The target was a bacterial DUF2283 domain-containing protein, and the sequence used may be just one domain of it. The site was a patch of beta strands and adjoining loops, with hydrophobic side chains set among charged ones.

Target sequence: MAKSKDNELRISYDKFADVLYMSFGKPRVGVDEEIEDGVYLRVDERTNKPLGFTIIDFEKRFSTSIEKAIPINLSEVLS

The starting binder, an antibody Fv: VH: EVQLVESGGGLVQPGGSLRLSCAASGFKSFLYNIHWVRQAPGKGLEWVAYINLLTGYTYYADSVKGRFTISADTSKNTAYLQMNSLRAEDTAVYYCARDRGSTVGGKTIPYAMEYWGQGTLVTVSS VL: DIQMTQSPSSLSASVGDRVTITCRASQSIDYALAWYQQKPGKAPKLLIYSADLLRSGVPSRFSGSRSGTDFTLTISSLQPEDFATYYCQQYYSTPLTFGQGTKVEIK

No binding was measured, and all structures and outcomes below came from a structure prediction model. Binder residues carry H: or L: for the heavy or light chain, numbered sequentially along each chain, while unprefixed residues belong to the target. Each mutant was made from, and compared with, the best design so far, called the template.

At the start, H:Phe30, H:Leu31 and H:Leu54 covered a strand surface that included target Val19, Tyr40 and Ile56. CDR-H3 reached Tyr21, Val29, Gly30, Asp32, Arg42 and Glu45, and the light chain met the loop bearing Glu45 and Arg46.

## Mutant 1: H:Phe30Lys and H:Leu31Ile

Together, the CDR-H1 edits H:Phe30Lys and H:Leu31Ile improved predicted binding. The phenylalanine had rested against Tyr40 and Ile56; the lysine stayed against Ile56 and made a backbone hydrogen bond to Tyr40. H:Ile31 kept leucine's contacts with Asp32 and Tyr40 and added Thr54, while H:Thr103 gained a backbone hydrogen bond to Arg42. The beta-branched isoleucine may have fitted the strands more closely, but neither edit was tested alone. Both entered the template.

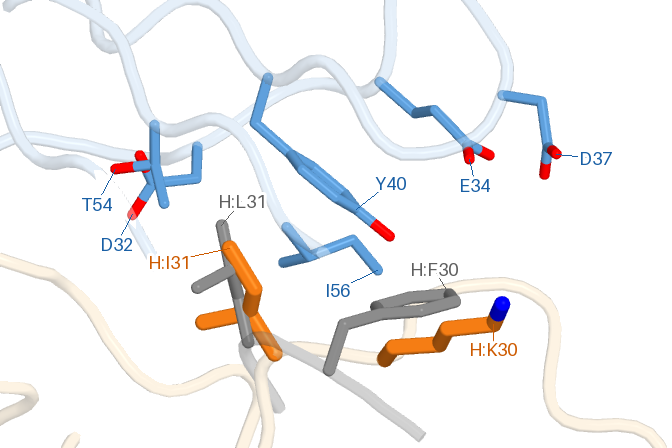
H:Phe30Lys and H:Leu31Ile, with old side chains in gray, new ones in orange, and target residues including Asp32, Tyr40, Thr54 and Ile56 in blue. The close-ups each come from a single predicted structure, whose polar contacts are dashed; the text goes by what most predictions agree on, which may be fewer bonds.

## Mutant 2: L:Tyr31Phe

L:Tyr31Phe, in CDR-L1, left predicted binding unchanged. Either ring lay against target Arg46, which suggested that the tyrosine hydroxyl contributed little there. The template kept tyrosine.

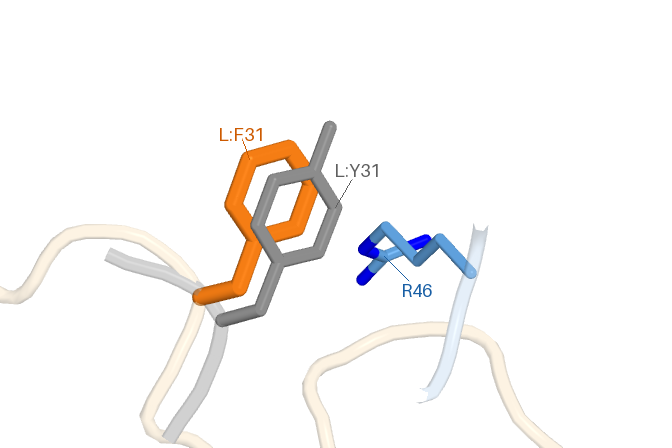
L:Tyr31Phe beside target Arg46.

## Mutant 3: H:Gly105Tyr and L:Leu53Phe

The pair H:Gly105Tyr and L:Leu53Phe was expected neither to help nor to hurt. In CDR-H3, the glycine had only grazed Pro27, whereas tyrosine leaned on both Pro27 and Arg10. In CDR-L2, phenylalanine added Arg46 to leucine's contact with Glu45. H:Ile109 meanwhile came away from Val29, possibly offsetting these additions. Neither edit was kept.

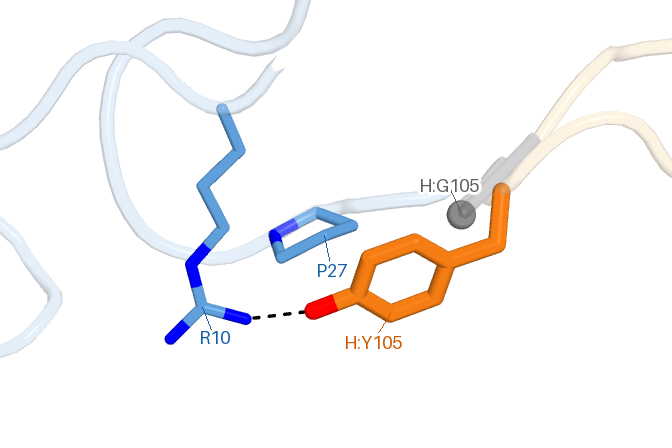
H:Gly105Tyr with target Arg10 and Pro27.

## Mutant 4: H:Gly101His

H:Gly101His, in CDR-H3, was predicted to be harmless but no improvement. Histidine formed a hydrogen bond to Asp32, which the glycine had hardly reached, and H:Lys30 gained a salt bridge with Asp37. However, H:Thr103 lost its backbone hydrogen bond to Arg42. This looked like an even trade of polar contacts, and the glycine stayed.

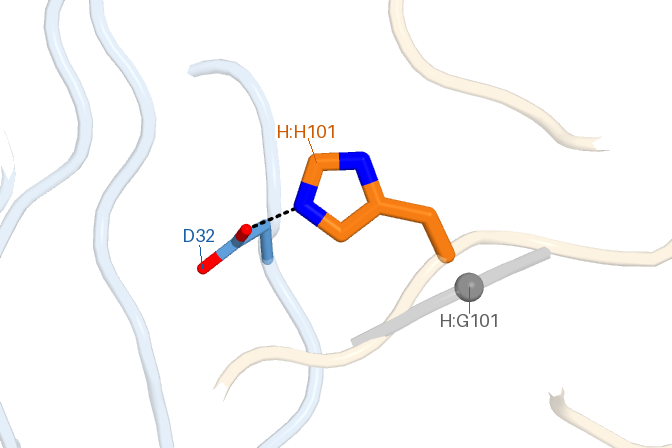
H:Gly101His next to target Asp32.

## Mutant 5: H:Ser102Asp and H:Gly106Thr

Predicted binding was reduced by H:Ser102Asp with H:Gly106Thr, both in CDR-H3. In the template, the serine hydrogen-bonded to the backbone of Gly30, and the glycine brushed Ser12 and Tyr21. The mutant could not be placed reliably on the target, so its contacts were unknown. A carboxylate cannot donate a hydrogen bond as serine's hydroxyl can, which may have mattered, but either edit could have been responsible. Both were dropped.

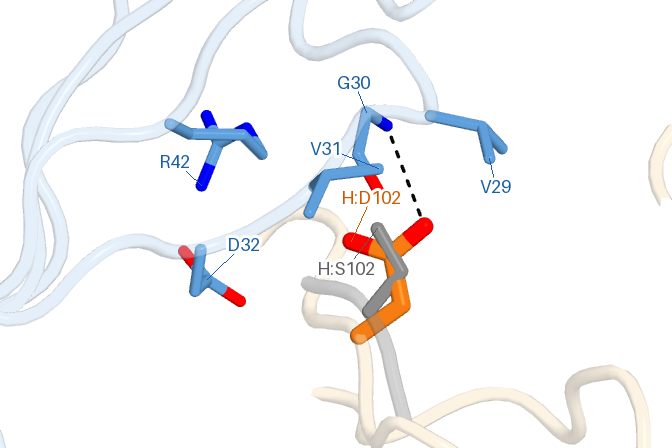
H:Ser102Asp near target Val29, Gly30, Val31, Asp32 and Arg42.

## Mutant 6: H:Ile31Tyr

H:Ile31Tyr was expected to reduce affinity. The new CDR-H1 ring touched Tyr40 and Ile56, giving up isoleucine's contacts with Asp32 and Thr54. Its neighbour H:Lys30 lost both Ile56 and the hydrogen bond to Tyr40, and H:Thr103 exchanged its backbone hydrogen bond to Arg42 for packing. Tyrosine seemed too bulky for isoleucine's place and appeared to crowd out the lysine. Isoleucine was retained.

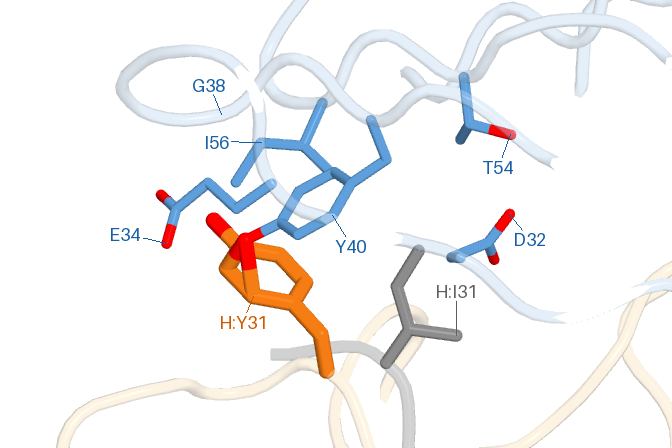
H:Ile31Tyr among target Asp32, Tyr40, Thr54 and Ile56.

## Mutant 7: H:Arg100Asp

The CDR-H3 charge reversal H:Arg100Asp was predicted to be harmful. The arginine had made only glancing contact with Val31, yet the mutant had no dependable binding arrangement. That contact did not explain the result, although repulsion from the nearby target Asp32 and Glu33 was plausible. The template kept arginine.

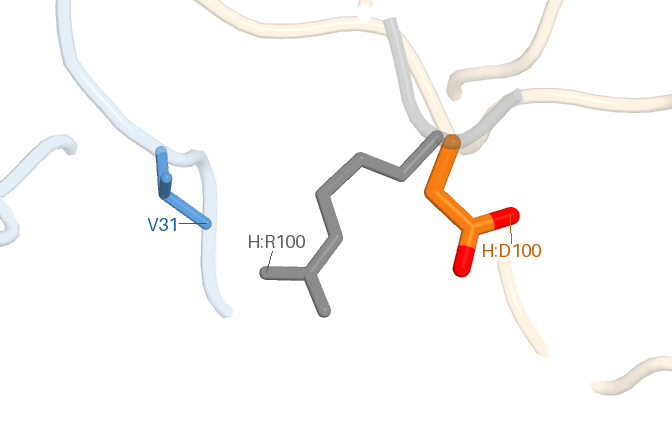
H:Arg100Asp laid onto the template's pose, beside target Val31.

## Mutant 8: H:Ile31Phe and H:Gly105Asn

Combining H:Ile31Phe with H:Gly105Asn was expected to hurt. The isoleucine had sat against Asp32, Tyr40 and Thr54, and the glycine at the edge of Pro27, but the mutant's placement was too uncertain to read new contacts. The result agreed with mutant 6 in hinting that an aromatic ring suited H:31 poorly, though the asparagine could not be ruled out. Neither edit was carried forward.

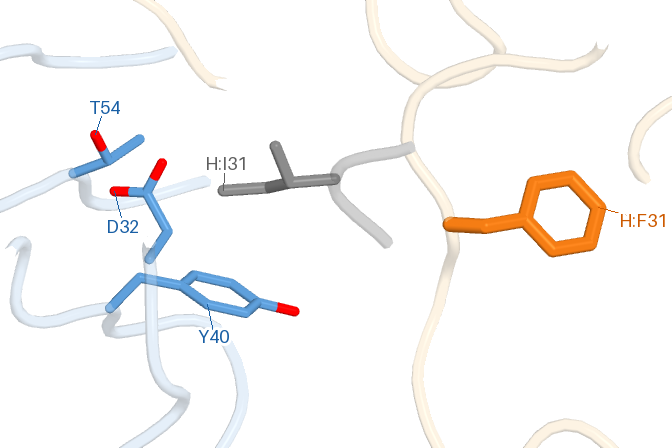
H:Ile31Phe superposed on the template's pose, with target Asp32, Tyr40 and Thr54.

## Mutant 9: H:Gly106Asn

H:Gly106Asn was expected to enhance affinity. Where glycine had scarcely met Ser12 and Tyr21, asparagine packed against both and hydrogen-bonded to Ser12.

Other CDR-H3 contacts shifted too. H:Arg100 gained a hydrogen bond to the backbone of Asp32. H:Thr103 formed a backbone-to-backbone hydrogen bond with Gly30 as H:Ser102 lost its own bond there, and the threonine now rested on Arg42 instead of hydrogen-bonding to it. The benefit may have come from filling space over the strands, from resettling the loop, or from both. This mutant became the template.

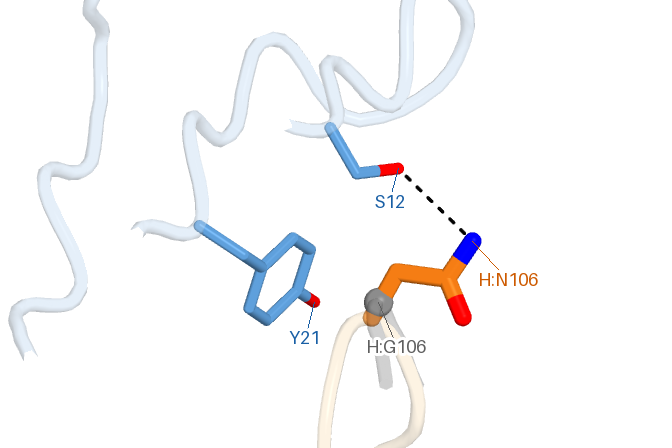
H:Gly106Asn with target Ser12 and Tyr21.

## Mutant 10: H:Leu54Lys and H:Arg100Ser

With H:Leu54Lys and H:Arg100Ser, predicted binding was greatly reduced. The CDR-H2 leucine had covered Val19 and Ile56. The arginine by now lay along Val31, bonded to the Asp32 backbone and formed a salt bridge with Glu33. No trustworthy complex emerged for the mutant. Putting a charge on a hydrophobic patch and removing a salt bridge were both likely costs, but their shares could not be separated. Both edits were discarded.

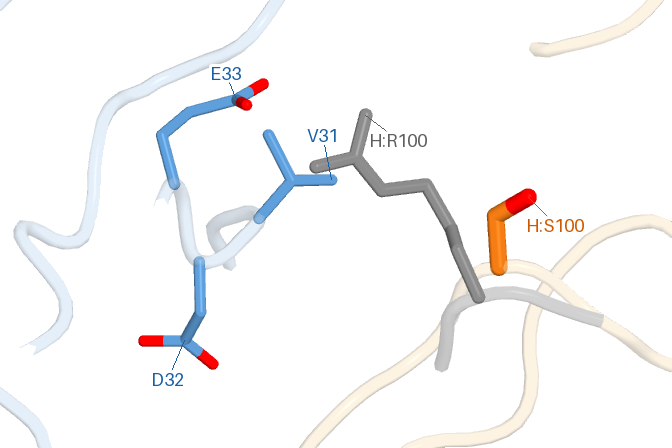
H:Arg100Ser laid onto the template's pose, with target Val31, Asp32 and Glu33.

## Mutant 11: H:Ile109Leu

H:Ile109Leu, in CDR-H3, was predicted to be helpful. Both isomers packed against Val29, so the contacts did not explain the gain. Leucine branches farther from the backbone and may simply have fitted more comfortably. The edit joined the template.

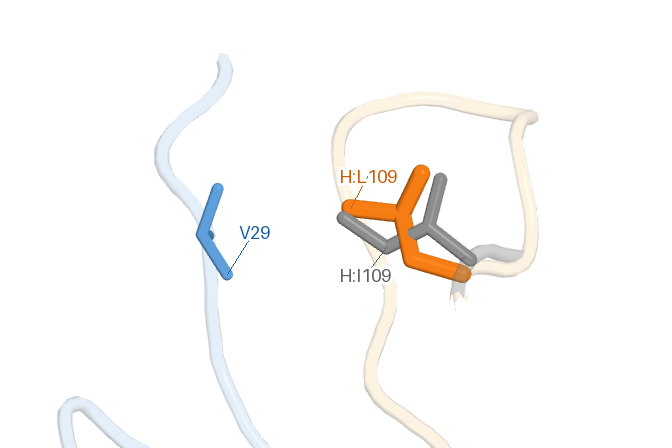
H:Ile109Leu beside target Val29.

## Mutant 12: L:Tyr49Asp

The framework edit L:Tyr49Asp was expected to reduce affinity sharply. The tyrosine had touched Glu45 in the starting design but had no consistent target contact in this template, and the mutant could not be positioned with confidence. Aspartate may have repelled Glu45, or the ring may have supported the neighbouring binder loops. Tyrosine stayed.

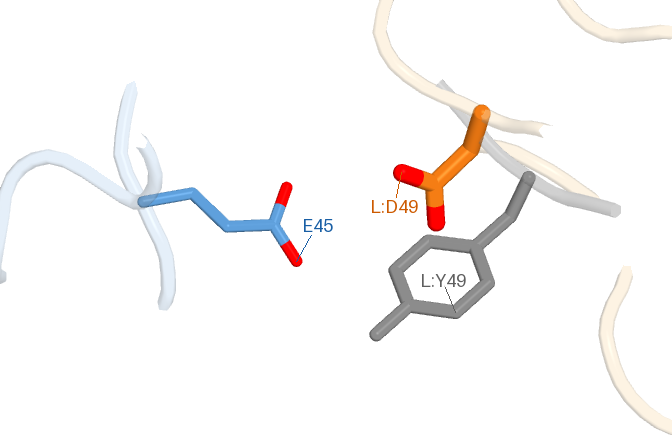
L:Tyr49Asp and target Glu45.

## Mutant 13: H:Asn106Tyr

Predicted binding was essentially unchanged by H:Asn106Tyr. The ring lay on Pro27, leaving asparagine's partners Ser12 and Tyr21. H:Tyr57 gained contact with Asp14, and H:Thr103 traded packing on Tyr21 and Arg42 for packing on Asp32 and a hydrogen bond to Arg42. CDR-H3 apparently had another, comparable arrangement that did not need Ser12. The template kept asparagine.

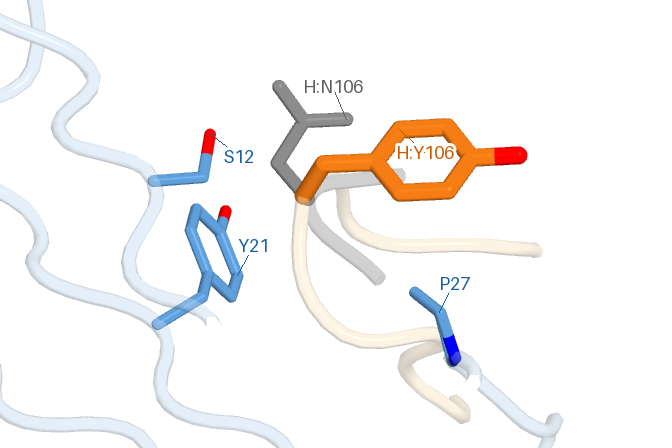
H:Asn106Tyr among target Ser12, Tyr21 and Pro27.

## Mutant 14: H:Thr55Pro

H:Thr55Pro, in CDR-H2, was expected to hurt. Threonine had lightly touched Phe16, Ala17 and Tyr21, and proline made no lasting contact. In CDR-H3, H:Thr103 came off Tyr21, and H:Asn106 lost its packing and hydrogen bond with Ser12. Proline restricts the backbone and lacks an amide hydrogen, so it may have distorted CDR-H2 and disturbed CDR-H3 in turn. It was not adopted.

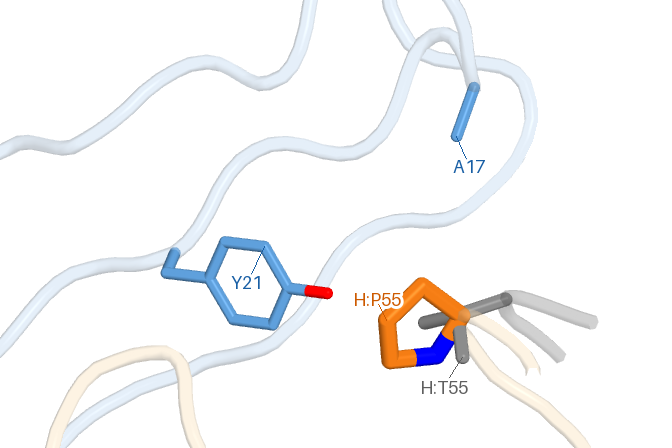
H:Thr55Pro near target Ala17 and Tyr21.

## Mutant 15: L:Ser50Arg

L:Ser50Arg, in CDR-L2, was predicted to be very harmful. Serine had made a hydrogen bond to Glu45 and a backbone hydrogen bond to Arg46, whereas arginine only skimmed these residues. Although its charge complemented Glu45, it was probably too long for this close approach, and Arg46 may have repelled it. Serine was retained.

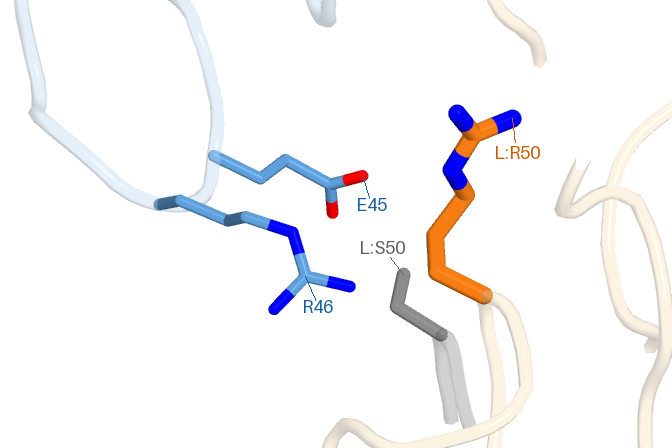
L:Ser50Arg with target Glu45 and Arg46.

## Mutant 16: H:Val104Ile

H:Val104Ile made no clear difference to predicted binding. Like valine, the CDR-H3 isoleucine lay along Pro27, Arg28 and Val29, and it added a backbone hydrogen bond to Arg42. H:Tyr57 and H:Thr103 changed contacts as in mutant 13, and H:Asn106 lost its hydrogen bond to Ser12. Gains and losses seemed to cancel, and valine stayed.

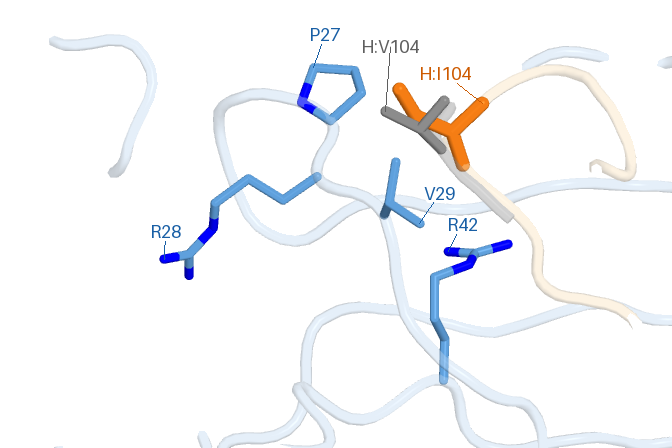
H:Val104Ile beside target Pro27, Arg28, Val29 and Arg42.

## Mutant 17: H:Lys30Arg

H:Lys30Arg was expected to leave affinity about the same. Arginine preserved the backbone hydrogen bond to Tyr40 and the contact with Ile56, and added salt bridges with Asp37 and Asp57. It also came close to target Arg61, whose like charge may have offset the attraction. The template kept lysine.

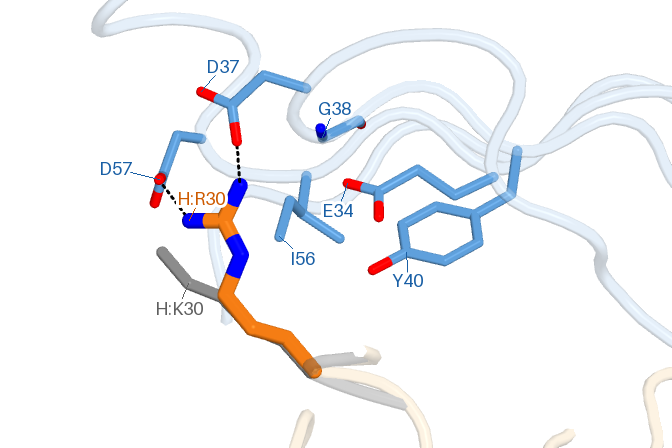
H:Lys30Arg among target Asp37, Tyr40, Ile56 and Asp57.

## The final design and what the target favored

The best design was mutant 11, carrying H:Phe30Lys, H:Leu31Ile, H:Gly106Asn and H:Ile109Leu. Its predicted binding was greatly improved over the start, and its interface was modelled with moderate confidence.

Final sequence: VH: EVQLVESGGGLVQPGGSLRLSCAASGFKSKIYNIHWVRQAPGKGLEWVAYINLLTGYTYYADSVKGRFTISADTSKNTAYLQMNSLRAEDTAVYYCARDRGSTVGNKTLPYAMEYWGQGTLVTVSS VL: DIQMTQSPSSLSASVGDRVTITCRASQSIDYALAWYQQKPGKAPKLLIYSADLLRSGVPSRFSGSRSGTDFTLTISSLQPEDFATYYCQQYYSTPLTFGQGTKVEIK

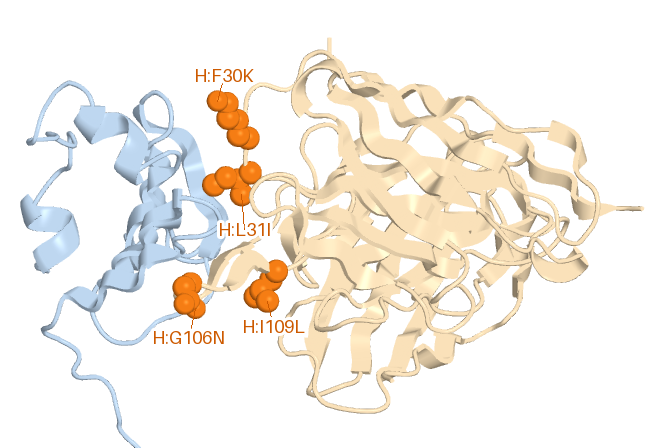
The whole final complex, with the target in pale blue, the binder in pale orange, and side chains that differ from the start as orange spheres.

On the strand surface, the predictions favored aliphatic side chains: H:Ile31 against Asp32, Tyr40 and Thr54, and H:Leu54 against Val19 and Ile56, although the leucine was never varied alone. Lysine and arginine served about equally at H:30.

In CDR-H3, they favored a positive H:Arg100 near Asp32 and Glu33, leucine at H:109 against Val29, and valine or isoleucine at H:104. At H:106, asparagine did better than glycine, and tyrosine did about as well through different contacts. H:Thr103 and H:Tyr111 supplied packing and hydrogen bonds but were never edited.

At the Glu45 and Arg46 loop, the preferred light chain offered a small hydrogen-bonding L:Ser50 and an aromatic ring at L:31, alongside the untested salt bridge from L:Asp52 to Arg46.

The predictions argued against aromatic bulk at H:31, proline at H:55, aspartate at H:100 or L:49, and arginine at L:50. The pairs H:Ser102Asp with H:Gly106Thr and H:Leu54Lys with H:Arg100Ser were also disfavored. Added contacts often brought no predicted gain when others were lost, and residues that hardly met the target were not necessarily safe to change.